The target is ribonuclease 3, an enzyme that cleaves double-stranded RNA. Its binding site is a mostly helical surface, with a hydrophobic center and a charged rim.

Target sequence: MSPLDPETRQWLESAGFAIGNDALWREALTHGSTGEQRDYDRLEFLGDRVLGLTIADWLYDTSENAEGKLAQRLNALVSKTACAQIAARLGASQHIRMGKQAREDGAQNSENVLGDIMESLLGASFLESGFDATRDLIRAFWKDTFEGSAGRRKHPKSALQEWAAGNQRRPPEYRVTETSGPDHNRSYTVEVSVHKVGAVEATASGKQDAETEAARLFMERYG

Starting binder, a miniprotein of 85 residues: MEALEELKRLVGNEESTEEEKREGVRPFLVDINAVKKEIESLKKRGEDASEEEALYAELDAELMSLLVQMIAQDKRHRAEREAAQ

This is the structural model for those sequences.
Amino acid sequence: MSPLDPETRQWLESAGFAIGNDALWREALTHGSTGEQRDYDRLEFLGDRVLGLTIADWLYDTSENAEGKLAQRLNALVSKTACAQIAARLGASQHIRMGKQAREDGAQNSENVLGDIMESLLGASFLESGFDATRDLIRAFWKDTFEGSAGRRKHPKSALQEWAAGNQRRPPEYRVTETSGPDHNRSYTVEVSVHKVGAVEATASGKQDAETEAARLFMERYG
Amino acid sequence: MEALEELKRLVGNEESTEEEKREGVRPFLVDINAVKKEIESLKKRGEDASEEEALYAELDAELMSLLVQMIAQDKRHRAEREAAQ
Repeated sequence: MSPLDPETRQWLESAGFAIGNDALWREALTHGSTGEQRDYDRLEFLGDRVLGLTIADWLYDTSENAEGKLAQRLNALVSKTACAQIAARLGASQHIRMGKQAREDGAQNSENVLGDIMESLLGASFLESGFDATRDLIRAFWKDTFEGSAGRRKHPKSALQEWAAGNQRRPPEYRVTETSGPDHNRSYTVEVSVHKVGAVEATASGKQDAETEAARLFMERYG
Repeated sequence: MEALEELKRLVGNEESTEEEKREGVRPFLVDINAVKKEIESLKKRGEDASEEEALYAELDAELMSLLVQMIAQDKRHRAEREAAQ
């Protein structure tokens, strides 16, 4: 009985995994519906923690965001949805070992299973090759996600400036149109406009916050 | 738990290899999973699982602490190899 199918080994190696212990990688790909004693449950648990530590370390090295914002980014980057999308992109569905009924139900394409499989593979990678090798794989797999909408965003004012320049428009202009409330509870309303495009307003407790929100709304409406 | 104490010994021993430390993680994962299964069984029977849930939380925290230590050790070893050229 071969612990690992040769086509699955080739797939894992093409994804970048170093395969030494076949039984480990077979376990990582085994869904509970098989009834086998060694399914991916334990490796998924380990991989979840390894992924979280790796992404947290990556955010720490590359970001000056406030702690609360870093937590939001971390949660998004390690979400079931993010993991499932990466596993699907790698082509994991056809290599998952599962019971006949679960396969007929399409479980190999479910977000839950694909997300669990992604983490399970990372747990196996950690056990096989250690943290450094696994971190390099995570950074490669998550590159677009980390740099995209879930991982990093341009400040809204910067995004609007670049959008205007890229569309050959004049720079955005911001002005305070209203200030209200007592000194300890002040509100600012700011209008941002781009010549020959349009204008939006936003209100916030700080002038810069109002400008930032106006830029965000402008991009939402016109961008 | 024997697996947790062995893993602590491996991680704390200068002579243990990185691979030996990682291999020590597998038996600990078995213990963590057994506690998880016990919690599920108790809840299906309508029994109180609060002690087991507290144990699970403690074991999870121990794993995280040990993983952090292993990562820090790996970083130091990498720096030493690079300095030695």

Target residues F45, L46, L53, F126, L127 and F131 form the center, bordered by D41, R42, R49, D57, D132 and R135. The binder faces them with its second and third helices. All effects on binding described here are inferred from computed structures, and none has been tested by experiment. Each variant is made from, and compared with, the best design so far, called the template.

The variant D60E/L63N is a poorer predicted binder than the starting design. In helix 3, the longer E60 keeps the salt bridge to target R49 and still rests against target F45, but N63 only grazes the ring that leucine covered. Lost hydrophobic contact is the likelier cause, although the mutations are not tested separately.

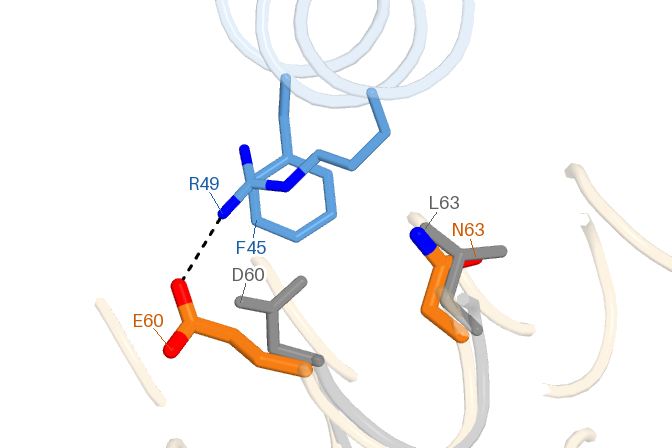
D60E/L63N beside target F45 and R49, with old side chains in gray, new ones in orange and target residues in blue. These views use one predicted model apiece and draw its polar contacts as dashes; only those that persist from model to model count as bonds in the text.

With K36V/R78K, predicted binding is weaker. Valine in helix 2 gives up the salt bridge to target D41. In helix 3, lysine preserves the charge of R78 but loses its bridge to target D132, while staying near the positive target R135. Charge alone seems insufficient without suitable reach and geometry.

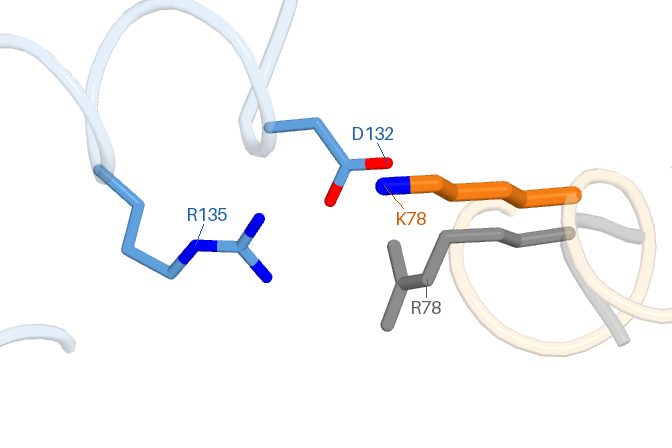
R78K with target D132 and R135.

K36F/R78A also lowers predicted affinity. Neither new side chain holds a steady contact, so the bridges to target D41 and D132 disappear, and binder R22 no longer packs against target L127. Alanine removes the like charge near target R135, but any relief appears too small to offset these losses.

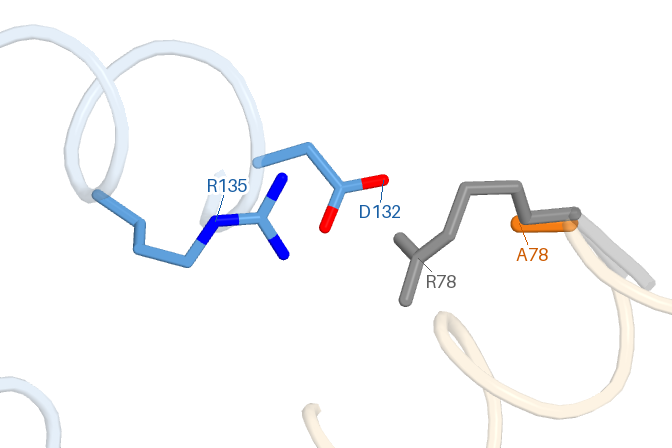
R78A with target D132 and R135.

R22A/L29F is predicted to be strongly deleterious. In helix 2 of the template, R22 hydrogen-bonds to the backbone of target F126 and L127, and L29 fits against target F45 and L46. Alanine cannot supply those bonds, and phenylalanine may crowd its neighbors. Both explanations are tentative, since the variant cannot be placed reliably on the target.

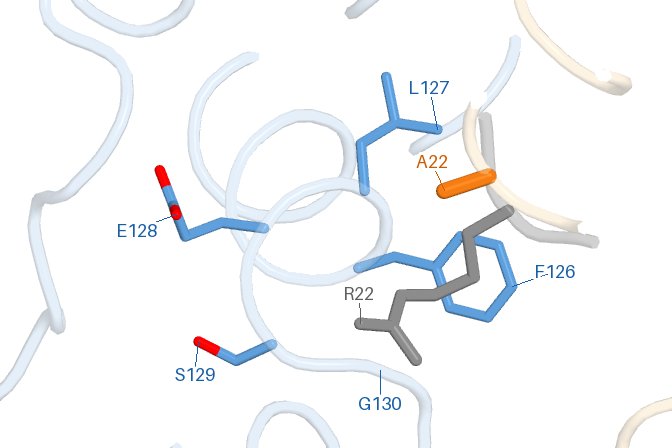
R22A, superimposed on the template's pose, with target residues F126 through G130.

R22E/I71T is a much poorer predicted binder. Glutamate, unable to donate hydrogen bonds to carbonyls as arginine does, bonds only to the backbone of target G130. In helix 3, the smaller T71 still meets target F131 but loses target L53, as do binder M64 and L67. The damage may therefore combine a lost polar anchor with looser central packing.

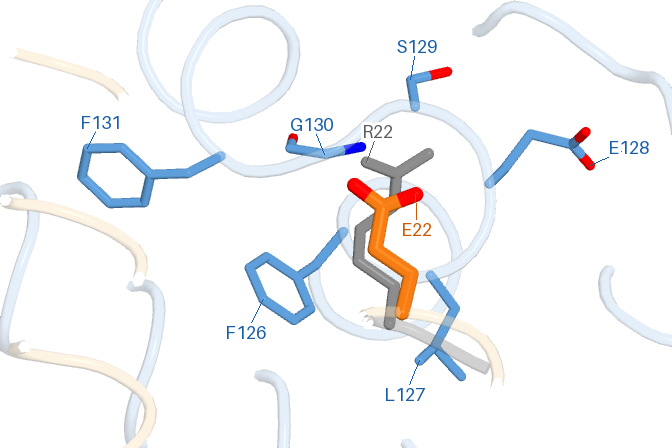
R22E with target residues F126 through F131.

Predicted affinity is lower for K75I/R78E. Isoleucine abandons the salt bridge from helix 3 to target D57, and glutamate sets a negative charge beside target D132, formerly the partner of R78. This acidic stretch of the rim appears to prefer basic side chains.

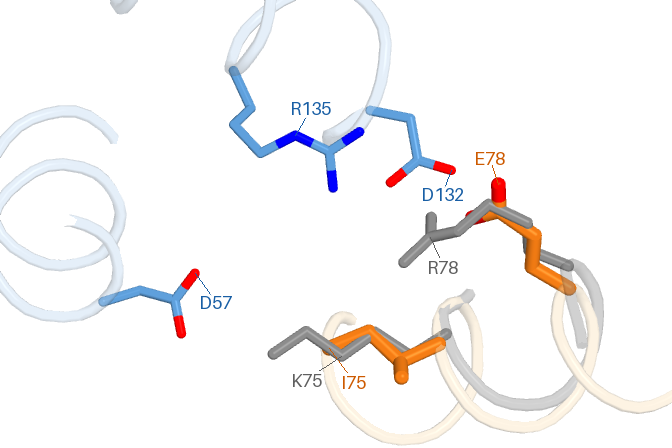
K75I/R78E with target D57, D132 and R135.

L29Y/N33Y weakens predicted binding. Both helix 2 tyrosines extend their contacts: Y29 adds target R42 and L127, and Y33 hydrogen-bonds to target D41. However, binder K36 loses its bridge to D41, and binder R22 its bond to the backbone of target F126. The new interactions may be worth less than those they displace.

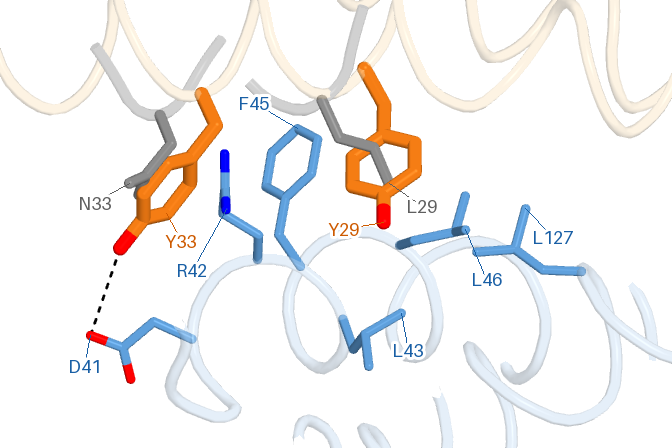
L29Y/N33Y with target D41, R42, F45, L46 and L127.

R22T/V25W is predicted to be deleterious. Tryptophan adds target F126 to the contacts valine makes with target L46 and L127. The short T22 retains a backbone hydrogen bond to L127 but reaches neither F126 nor target G130. Extra hydrophobic bulk does not seem to replace arginine's hold on the end of this target helix.

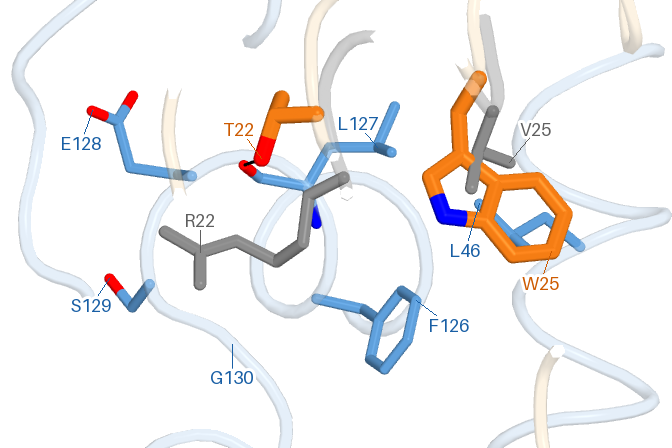
R22T/V25W with target L46 and F126 through G130.

For I32W/L67Y, predicted binding is far weaker. In the template, I32 lies against target F45, and L67 sits among target L46, L53 and F126. A rigid ring bearing a hydroxyl could fit poorly in that nonpolar center, but modeling yields no dependable complex, and either mutation could be responsible.

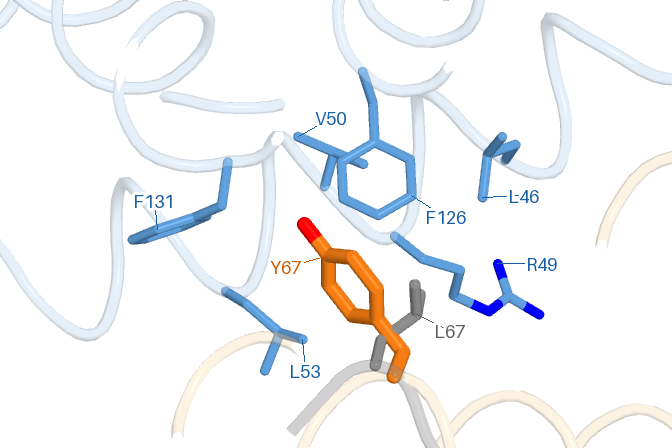
L67Y with target L46, L53, F126 and F131.

N33Y/K75Y has much lower predicted affinity. Y33 again hydrogen-bonds to target D41 while binder K36 loses its bridge there. Y75 forfeits the bridge to target D57 and merely brushes target R135. Losing ion pairs at both ends of the interface plausibly explains the size of the effect.

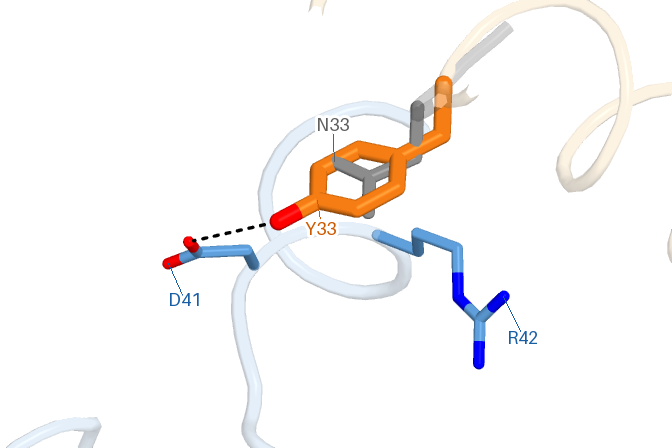
N33Y with target D41 and R42.

K36M/D60Y is a far poorer predicted binder. The mutations remove the charges that pair with target D41 and R49, and put a bulky ring where aspartate lay against target F45. No trustworthy binding arrangement emerges, so the roles of lost charge and crowding remain conjecture.

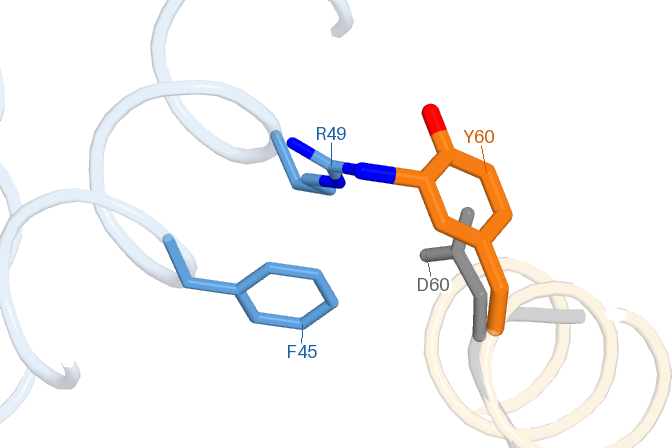
D60Y with target F45 and R49.

I32K/K75Y sharply reduces predicted affinity. A charged side chain replaces a hydrophobic partner of target F45, and a neutral ring replaces the lysine paired with target D57. Each seems mismatched to its surroundings, though the modeled complex is too uncertain to show new contacts.

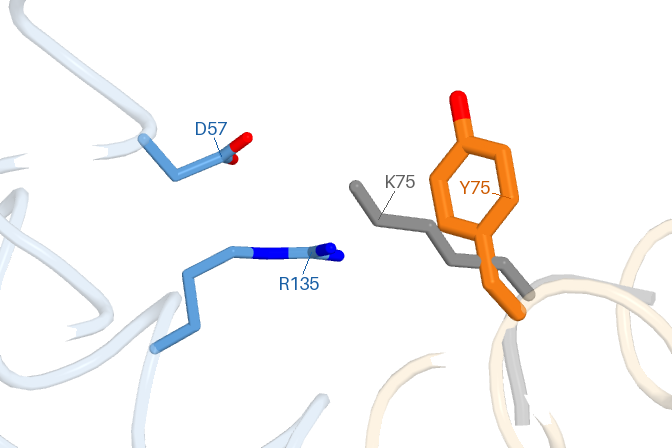
K75Y with target D57 and R135.

R26K/D74S is a much better predicted binder. In helix 2, R26 pairs with target E27 but also lies near the like-charged target R38; lysine drops both interactions and stays against target L127. In helix 3, D74 hardly reaches target F131, whereas serine packs against it and hydrogen-bonds to target D132. Binder R81 also gains a bridge to D132. Relief of charge repulsion at either position could contribute, but their shares are unresolved. This variant becomes the template.

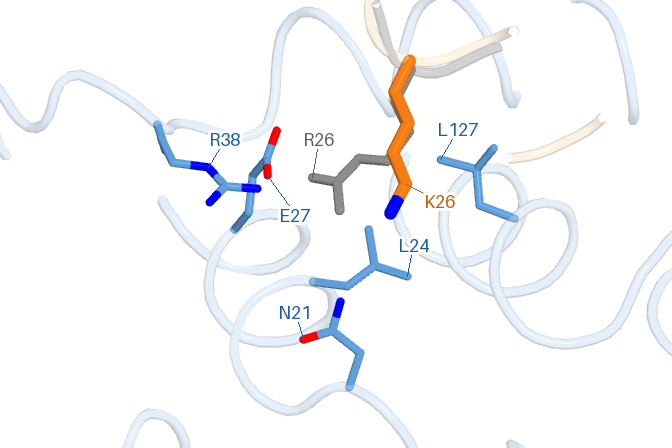
R26K with target E27, R38 and L127.

With Y56F/I71L, predicted binding is stronger. F56, in helix 3, keeps contact with target F45 without the hydroxyl. Leucine, branched farther from the backbone than isoleucine, retains target L53 and F131 and also reaches target D57. Binder L67 and M70 now meet F131, while binder S74 leaves it and shifts its hydrogen bond to the backbone of target D132. Closer hydrophobic packing around F131 may explain the gain, though neither mutation is isolated. Both are carried into the template.

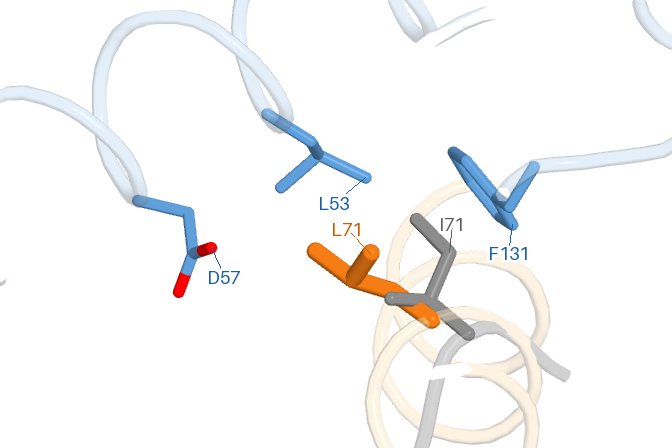
I71L with target L53, D57 and F131.

K37Y/M64V is predicted to be roughly neutral. In helix 2, tyrosine exchanges the salt bridge that K37 makes to target D41 for a hydrogen bond. In helix 3, valine largely withdraws from target R49 and L53, which methionine covered. These contacts seem less critical, perhaps because binder K36 also serves D41 and other side chains surround L53.

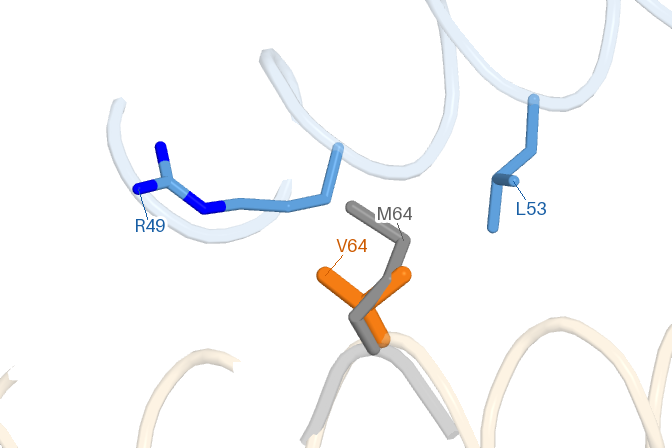
M64V with target R49 and L53.

Predicted affinity is about unchanged by I32V/L71N. Valine still touches target F45. Asparagine stays against target L53 and F131 and adds hydrogen bonds to target D57 and R135, which may offset losses elsewhere, including the bridge from binder R78 to target D132. Position 71 appears close enough to the rim to accept a polar group that finds partners. The template is retained.

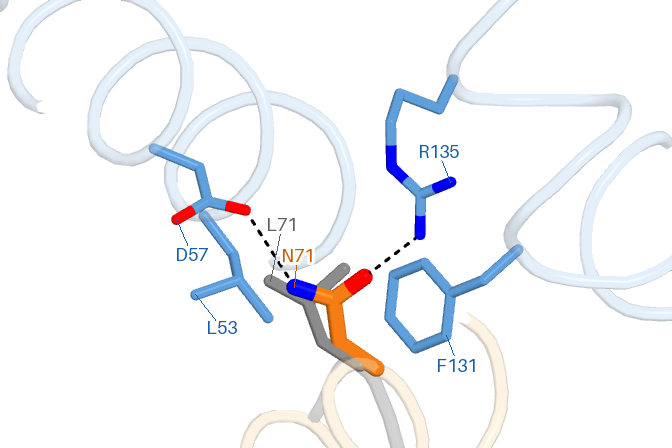
L71N with target L53, D57, F131 and R135.

I32W/L67M is about as good a predicted binder as the template and is not adopted. Tryptophan contacts target R42 and F45, while binder F56 loses F45 and binder K37 loses its bridge. Methionine keeps target L46 and F131, trading target L53 and F126 for R49 and V50. Tolerance of W32 here suggests that tyrosine was the main liability in I32W/L67Y, although the templates differ.

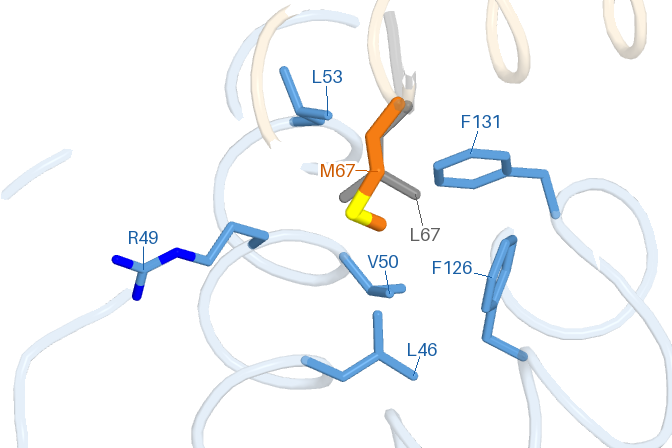
L67M with target L46, R49, V50, L53, F126 and F131.

The best design overall is R26K/Y56F/I71L/D74S, with far stronger predicted binding than the starting binder and a confidently modeled interface.

Its sequence: MEALEELKRLVGNEESTEEEKREGVKPFLVDINAVKKEIESLKKRGEDASEEEALFAELDAELMSLLVQMLAQSKRHRAEREAAQ

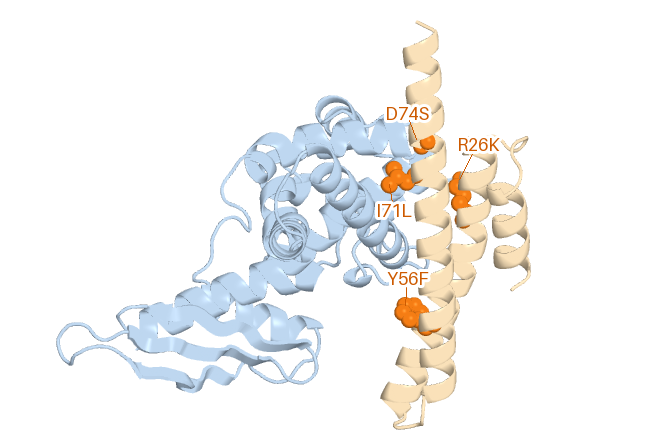
The final complex, with the target in pale blue, the binder in pale orange and the side chains of R26K/Y56F/I71L/D74S as orange spheres.

For this target, the predictions favor a fitted hydrophobic face: binder L29, I32, F56 and L63 around target F45, and binder L67, M70 and L71 over the patch formed by target L53, F126 and F131. Binder position 67 suits a flexible nonpolar side chain, while positions 32, 64 and 71 allow some latitude. At the rim, they favor arginine at binder position 22 to engage the target backbone, basic residues at 36, 75 and 78 opposite target D41, D57 and D132, and an acid at 60 opposite target R49. Binder K26 and the small, neutral S74 together give the largest predicted gain. The predictions disfavor combinations that replace binder R22, put polar side chains at 32 or 63 or a tyrosine at 67, or give up the salt bridges of binder K36 and K75, even when larger rings add contacts in return.